Nanobody substitutions against a YeeU family antitoxin

The starting design is a 120-residue nanobody that sits against a helical face and neighbouring strands of its target, a YeeU family antitoxin from a type IV toxin-antitoxin system of Enterobacterales. All structures and effects on binding described here are computed, not measured in a laboratory.

Target sequence: MTPCFGARLVQEGNRLHYLADRAGIRGRFSDADAYHLDQAFPLLMKQLELMLTSGELNPRHQHTVTLYAKGLTCKADTLGSCGYVYLAVYPTSETKK

Starting design: QVQLQESGGGLVQAGGSLRLSCAASGSSIKNAFAGWYRQAPGKQRELVAAIDYGGDTVYANSVKGRFTISRDNAANTVYLQMNSLKPEDTAVYYCNVDGTRGGGYSQEYWGQGTQVTVSS

Predicted complex (target, then binder):
Amino acid sequence: MTPCFGARLVQEGNRLHYLADRAGIRGRFSDADAYHLDQAFPLLMKQLELMLTSGELNPRHQHTVTLYAKGLTCKADTLGSCGYVYLAVYPTSETKK
Amino acid sequence: QVQLQESGGGLVQAGGSLRLSCAASGSSIKNAFAGWYRQAPGKQRELVAAIDYGGDTVYANSVKGRFTISRDNAANTVYLQMNSLKPEDTAVYYCNVDGTRGGGYSQEYWGQGTQVTVSS
């Protein structure tokens, strides 16, 4: 599955902030998925913040977490040294692959 | 400009309940994300609960099942119902409003905080 949106997020204390759209994302959402992303993104950011506080997401370790927001699948990748989180958001799954 | 005023904090025994209120003035918050954060002495401020403009919520694992965030857009107010309080819930609770919808940067607003103290 190809991601349709990506964001580069930065850690500031216990908070996580949107920094920029992630380059190299080739997929395109349907209008419905784009609407879902617009509605889901603030909630997704709060979910990521909670994971940061709990330690489930740790930008100082190299790892990936998967989460869901309003029917969209999201993956958050860390690279272990820079306090950045790289988010990829995938279109809704309508049929098994 | 949005101004936020918290109320409802105080001293309560463990197992008790409190309801925090956050009244907004200056502008409507109906299109904003709202939340409650808390900070205990010597600790970093942490998100407790948040609610989007459509009513969907998220909670810290430490408060799930005990705390409920809600909003009343007609009253321009956000609430945090805190049940089954524990001494570890002792903190200053801050209301937060984020005015962005749709992925842009937003102006964040914070209240002055209200002290919640849970005695054992």

Numbering is sequential along each chain, not by an antibody scheme. Binder Phe33, Leu47, Ala50 and Val58 cover the target helix from Pro42 to Leu50, and binder Tyr37 hydrogen bonds to target Lys46 and Glu49. Salt bridges join binder Asp52 and Asp56 to target Lys70, and binder Glu108 to target Arg15. Each binder mutant is made from and compared with the reference, the best design so far.

The first mutant changes Tyr53 to Phe and Glu108 to Val. Tyr53 hydrogen bonds to target Gln39, and Glu108 pairs with target Arg15. Predicted affinity goes down. The mutant cannot be placed reliably on the target, so no contacts explain the loss.

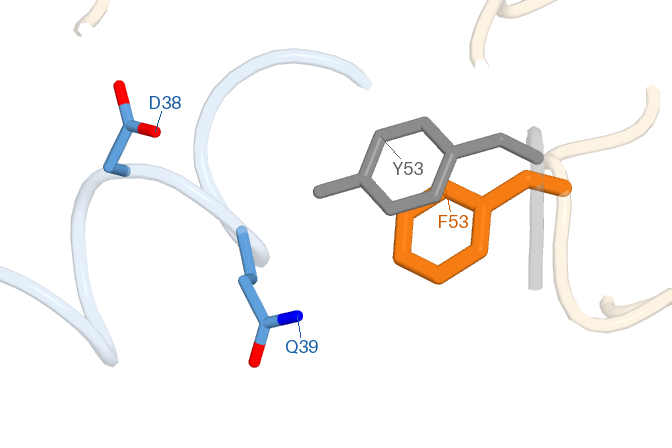
Tyr53 to Phe near target Asp38 and Gln39, with the old side chain gray, the new one orange and target residues blue. Only one of the repeated predictions is pictured each time, with dashes for its possible hydrogen bonds; the text counts only contacts that most of the models share.

Tyr59 to Met and Glu108 to His replace a residue grazing target Leu50 and the partner of target Arg15. With both, the complex is expected to be less stable. Met59 stays marginal, while His108 has no lasting contact and binder Gln44 leaves target Asn14. These losses probably outweigh a new salt bridge from binder Asp98 to target Lys46.

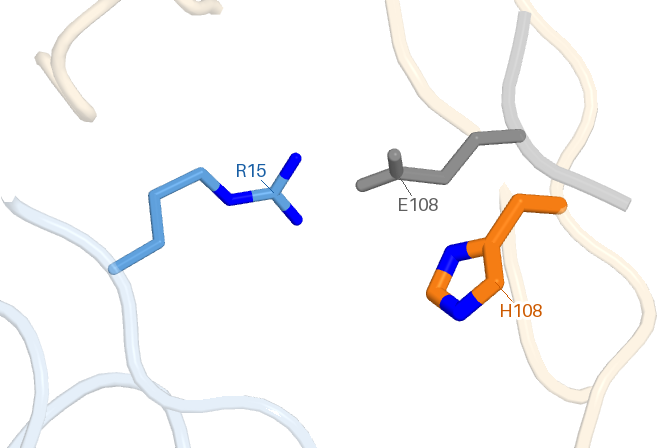
Glu108 to His beside target Arg15.

Tyr53 to Ser and Tyr105 to Ser remove rings that rest on target Gln39 and Tyr18, respectively. Modelled affinity shows no real departure from the reference, which is kept. Neither serine holds a contact, suggesting that these rings contribute little here.

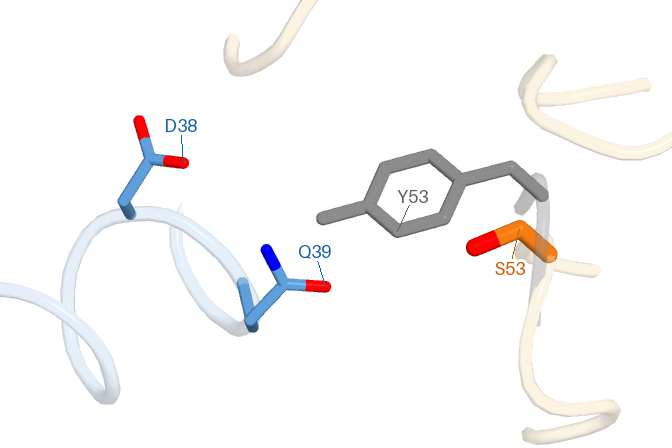
Tyr53 to Ser near target Asp38 and Gln39.

Asp98 to Glu and Gly104 to Arg alter two CDR3 residues with no regular target partner. The pair improves predicted affinity and is carried forward. Glu98 forms a salt bridge with target Lys46, while Arg104 lies against target Phe5, Tyr18 and Phe41 and pairs with target Asp38. Glutamate's longer reach and arginine's fit to an aromatic patch with an acidic edge may both help.

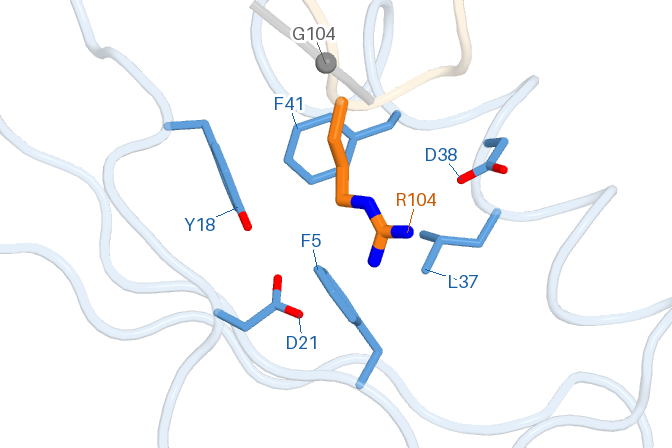
Gly104 to Arg with target Phe5, Tyr18, Asp38 and Phe41.

Tyr53 to Leu and Arg104 to Ser replace the residues on target Gln39 and the aromatic patch. Computed affinity drops. Neither newcomer engages the target, and serine is probably too short to cover the patch.

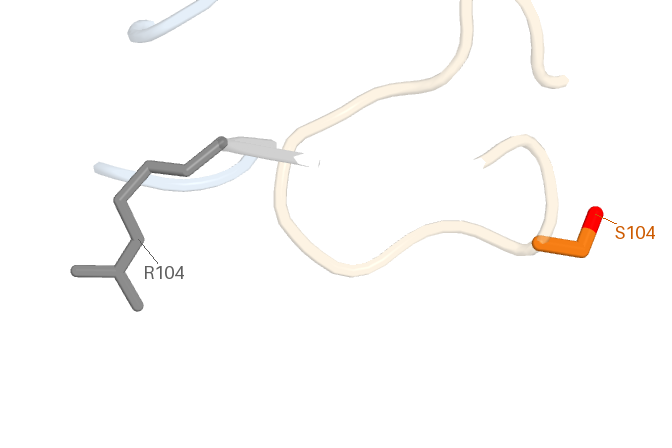
Arg104 to Ser, with the old binder laid onto the new pose.

Phe33 to Tyr accompanies Arg104 to Tyr. Phe33 touches target Pro42, Leu43 and Lys46, and Arg104 covers the patch. A binder with these substitutions is predicted to form a less stable complex. Tyr33 keeps only target Pro42. Tyr104 moves to target Val10, His17 and Leu19, hydrogen bonding to target Glu12 and the Tyr18 backbone, which apparently fails to make up for the lost contacts.

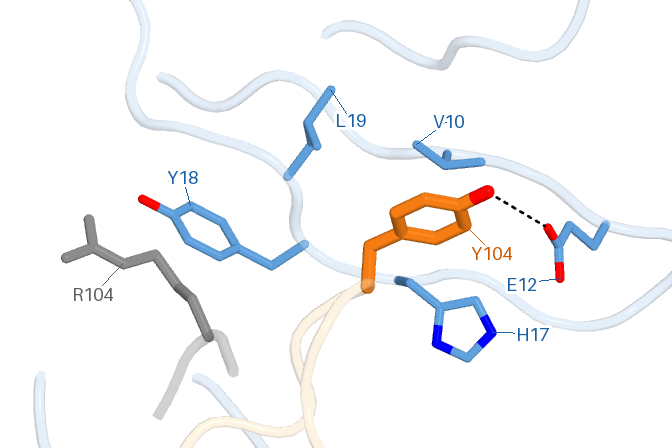
Arg104 to Tyr with target Val10, Glu12, His17, Tyr18 and Leu19, the old binder overlaid on the new pose.

Arg104 to Lys and Glu108 to Lys change the salt-bridge partners of target Asp38 and Arg15. The prediction is a large decline from the reference. Lys104 does not hold the patch, Lys108 sits near the like charge of target Arg15, and binder Tyr37 loses its contact with that arginine and its hydrogen bond to target Glu49. Repulsion likely compounds the lost packing.

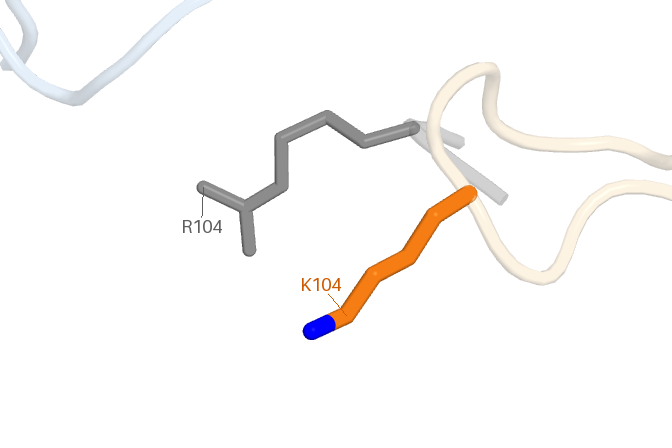
Arg104 to Lys, with the old binder superimposed on the new pose.

Asp56 to Trp and Arg104 to Trp replace a partner of target Lys70 and the residue on the patch. Together they weaken predicted affinity. Trp56 merely leans on target Lys70, and Trp104 touches only target Phe41. Giving up the salt bridges is a plausible cause.

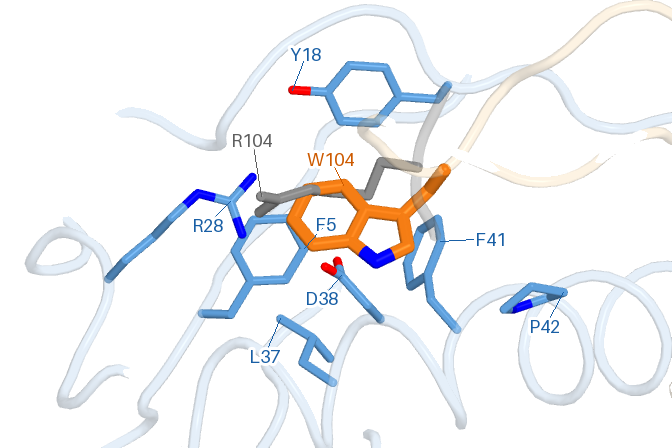
Arg104 to Trp with target Phe5, Tyr18, Asp38 and Phe41.

Ala50 to Ile is paired with Gly103 to Glu. Ala50 sits against target Lys46, and Gly103 shares a backbone hydrogen bond with target Asp38. Predicted affinity falls sharply. No dependable pose emerges, so crowding at target Lys46 and repulsion from target Asp38 are only guesses.

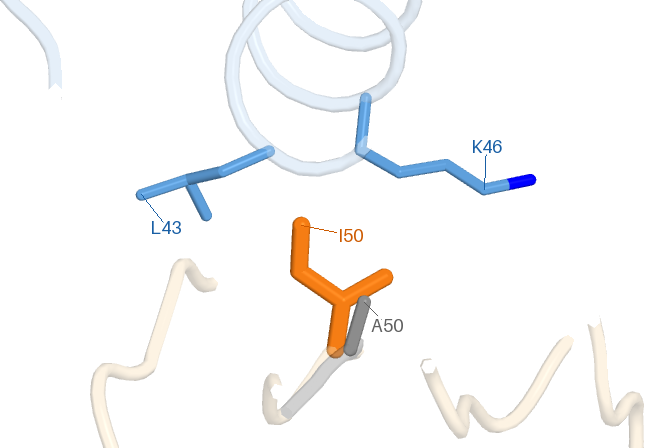
Ala50 to Ile near target Leu43 and Lys46.

Asp52 to Asn and Tyr53 to Lys alter the CDR2 residues that meet target Lys70 and Gln39. The resulting complex is expected to be less stable. Asn52 trades its salt bridge for contact with target Leu43 and a hydrogen bond to the target Gln39 backbone. Lys53 only brushes the target, and binder Arg104 loses its bridge to target Asp38. The missing charge pairs probably matter.

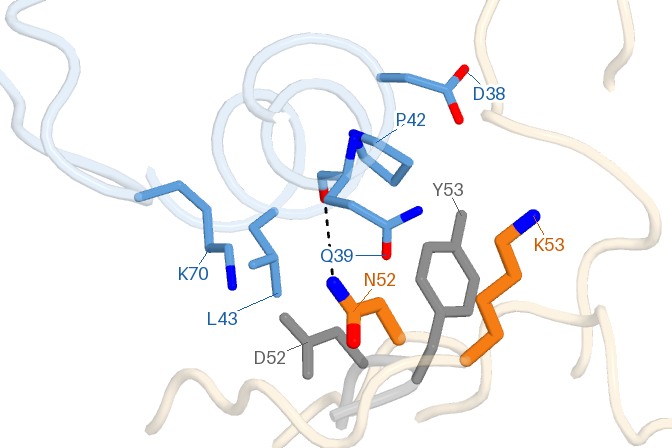
Asp52 to Asn and Tyr53 to Lys with target Asp38, Gln39, Leu43 and Lys70.

Asp56 to Gln and Arg104 to Met neutralize the partners of target Lys70 and Asp38. Modelled affinity declines from the reference. Gln56 rests on target Leu43 and Met104 on target Tyr18, seemingly a poor exchange for the salt bridges and broader packing.

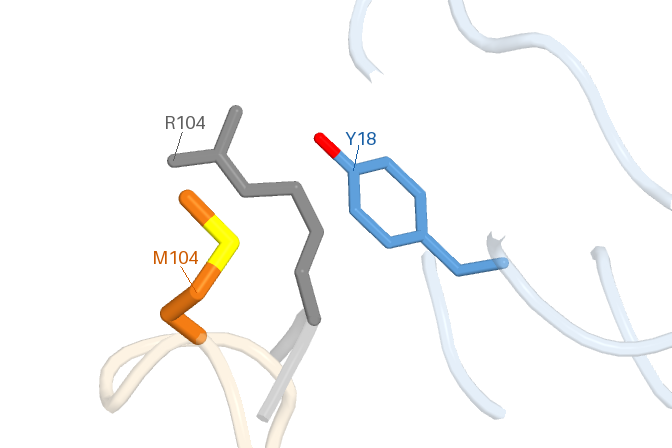
Arg104 to Met beside target Tyr18, the old binder overlaid on the new pose.

Asp52 to Glu and Tyr53 to Asn again change the residues facing target Lys70 and Gln39. This weakens computed affinity. Glu52 keeps the salt bridge, while Asn53 makes no lasting contact. Since an earlier mutant tolerates serine at 53, the longer acid may fit less well, but the contacts do not settle this.

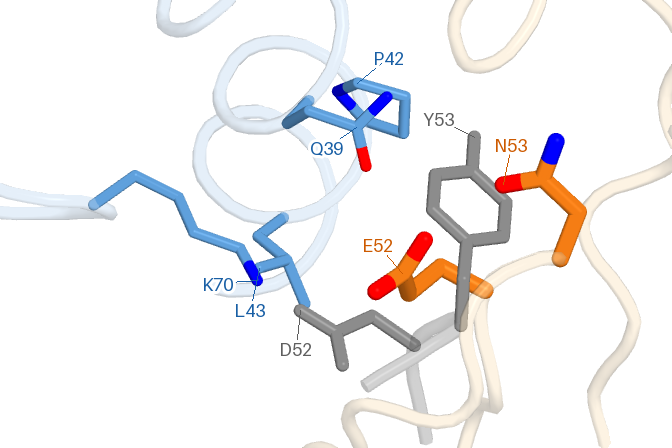
Asp52 to Glu and Tyr53 to Asn with target Gln39, Pro42, Leu43 and Lys70.

Gly103 to Lys and Arg104 to Trp change the backbone partner of target Asp38 and the residue on the patch. Predicted affinity is about flat, and the reference stays. Lys103 finds no partner, but Trp104 now covers target Phe5, Tyr18, Leu37 and Phe41, and binder Tyr105 meets target Tyr18. Broad packing may offset the lost polar contacts.

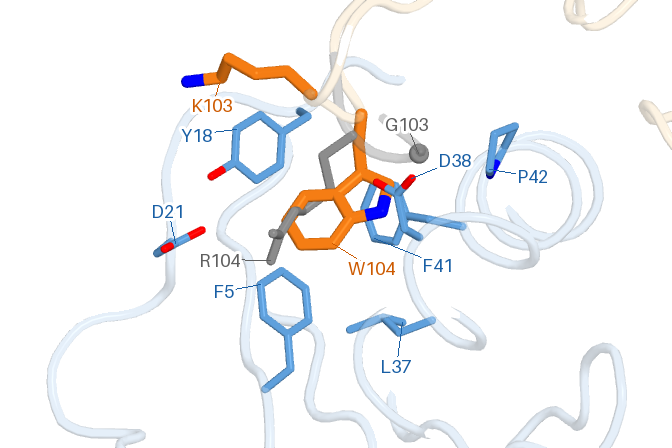
Gly103 to Lys and Arg104 to Trp with target Phe5, Tyr18, Leu37, Asp38 and Phe41.

Gly103 to Tyr comes with Tyr105 to Val. Gly103 bonds to the backbone of target Asp38, while Tyr105 has no lasting contact in this reference. With these, the complex is predicted to be more stable, and both are carried forward. Tyr103 covers target Phe5, Tyr18, Leu37 and Phe41 and hydrogen bonds to target Asp38, as binder Arg104 leaves target Phe5. Val105 stays free, so the tyrosine seems the likelier contributor, though it is not tested alone.

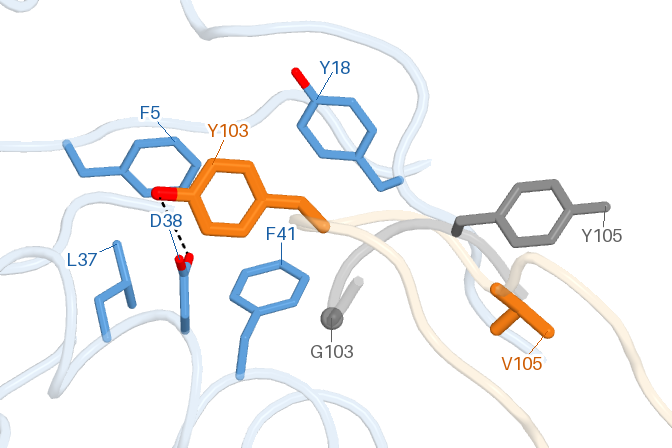
Gly103 to Tyr and Tyr105 to Val with target Phe5, Tyr18, Leu37, Asp38 and Phe41, the old binder overlaid on the new pose.

Val58 to Met joins Glu98 to Asp. Val58 touches target Leu43 and Leu50, and Glu98 now bridges target Arg15 and Lys46. Expected affinity falls below the reference. Met58 adds contacts with target Lys46 and Gln47, but Asp98 pairs only with target Lys46. The acid's shorter reach may cost more than the added packing returns.

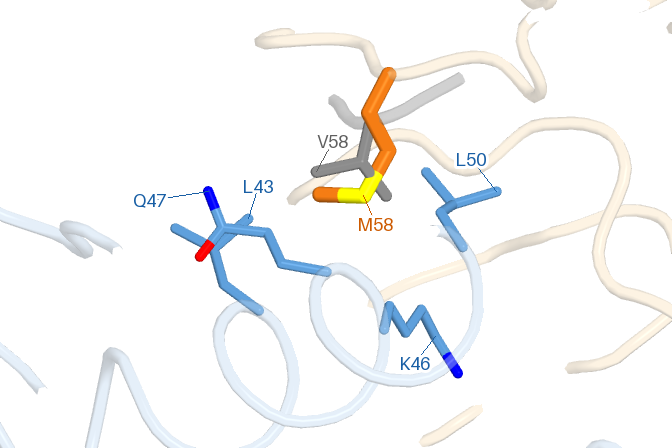
Val58 to Met with target Leu43, Lys46, Gln47 and Leu50.

Asp52 to Tyr is combined with Arg104 to Met. Asp52 pairs with target Lys70, while Arg104 now rests on target Tyr18 and bonds to the backbone of target Leu19. The pair greatly weakens predicted affinity. Tyr52 lies on target Gln39, Pro42 and Leu43, binder Phe33 loses that leucine, and Met104 keeps only target Tyr18. The lost salt bridge and hydrogen bond are likely contributors.

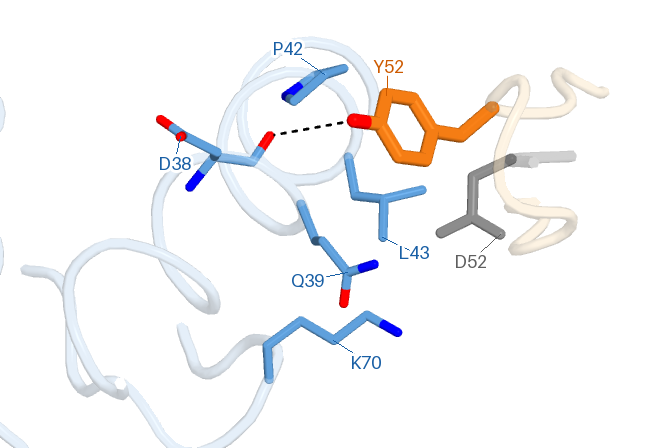
Asp52 to Tyr with target Gln39, Pro42, Leu43 and Lys70.

Phe33 to Val and Ser106 to Glu change a residue on target Pro42, Leu43 and Lys46 and one with no regular partner. Computed affinity goes up, and both are kept. Val33 retains target Pro42 and Lys46, while Glu106 stays free. Binder Asp52 gains contact with target Leu43, and binder Val58 with target Lys46. The smaller residue may let CDR2 settle closer, although neither substitution is isolated.

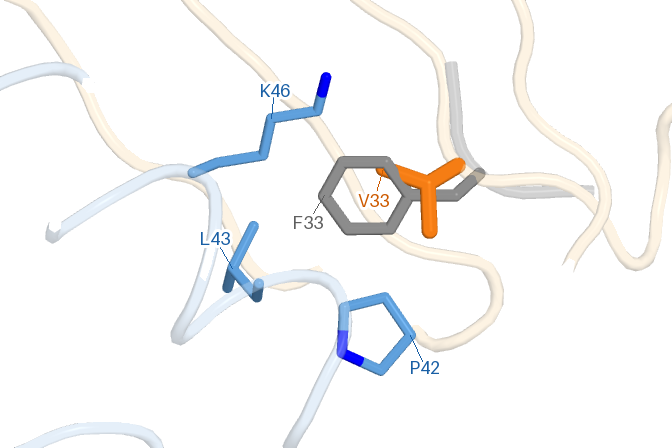
Phe33 to Val with target Pro42, Leu43 and Lys46.

The best design overall carries Val33, Glu98, Tyr103, Arg104, Val105 and Glu106. It is predicted to bind far better than the start, with a confidently modelled interface.

Final design: QVQLQESGGGLVQAGGSLRLSCAASGSSIKNAVAGWYRQAPGKQRELVAAIDYGGDTVYANSVKGRFTISRDNAANTVYLQMNSLKPEDTAVYYCNVEGTRGYRVEQEYWGQGTQVTVSS

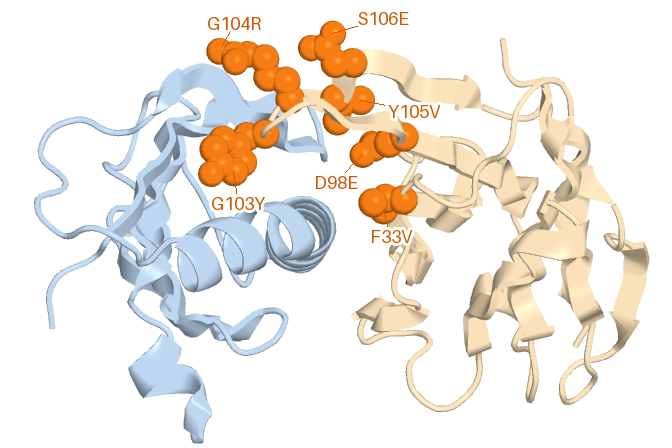
The final complex, with the target pale blue, the binder pale orange and side chains that differ from the start as orange spheres.

The predictions favor a binder that answers the target's positive charges with acids: Asp52 and Asp56 for target Lys70, Glu98 for target Arg15 and Lys46, and Glu108 for target Arg15. Along the helix, they favor modest hydrophobic side chains at binder Val33, Leu47, Ala50 and Val58, with binder Tyr37 supplying hydrogen bonds. The target patch of Phe5, Tyr18, Leu37 and Phe41 suits a large side chain that can also bond to target Asp38, here binder Tyr103 with Arg104 alongside. Because substitutions come in pairs, advice on single positions is an inference, but the predictions argue against neutralizing the interface acids, leaving the patch uncovered, combining bulk at binder position 50 with an acid at 103, and placing a positive charge beside target Arg15.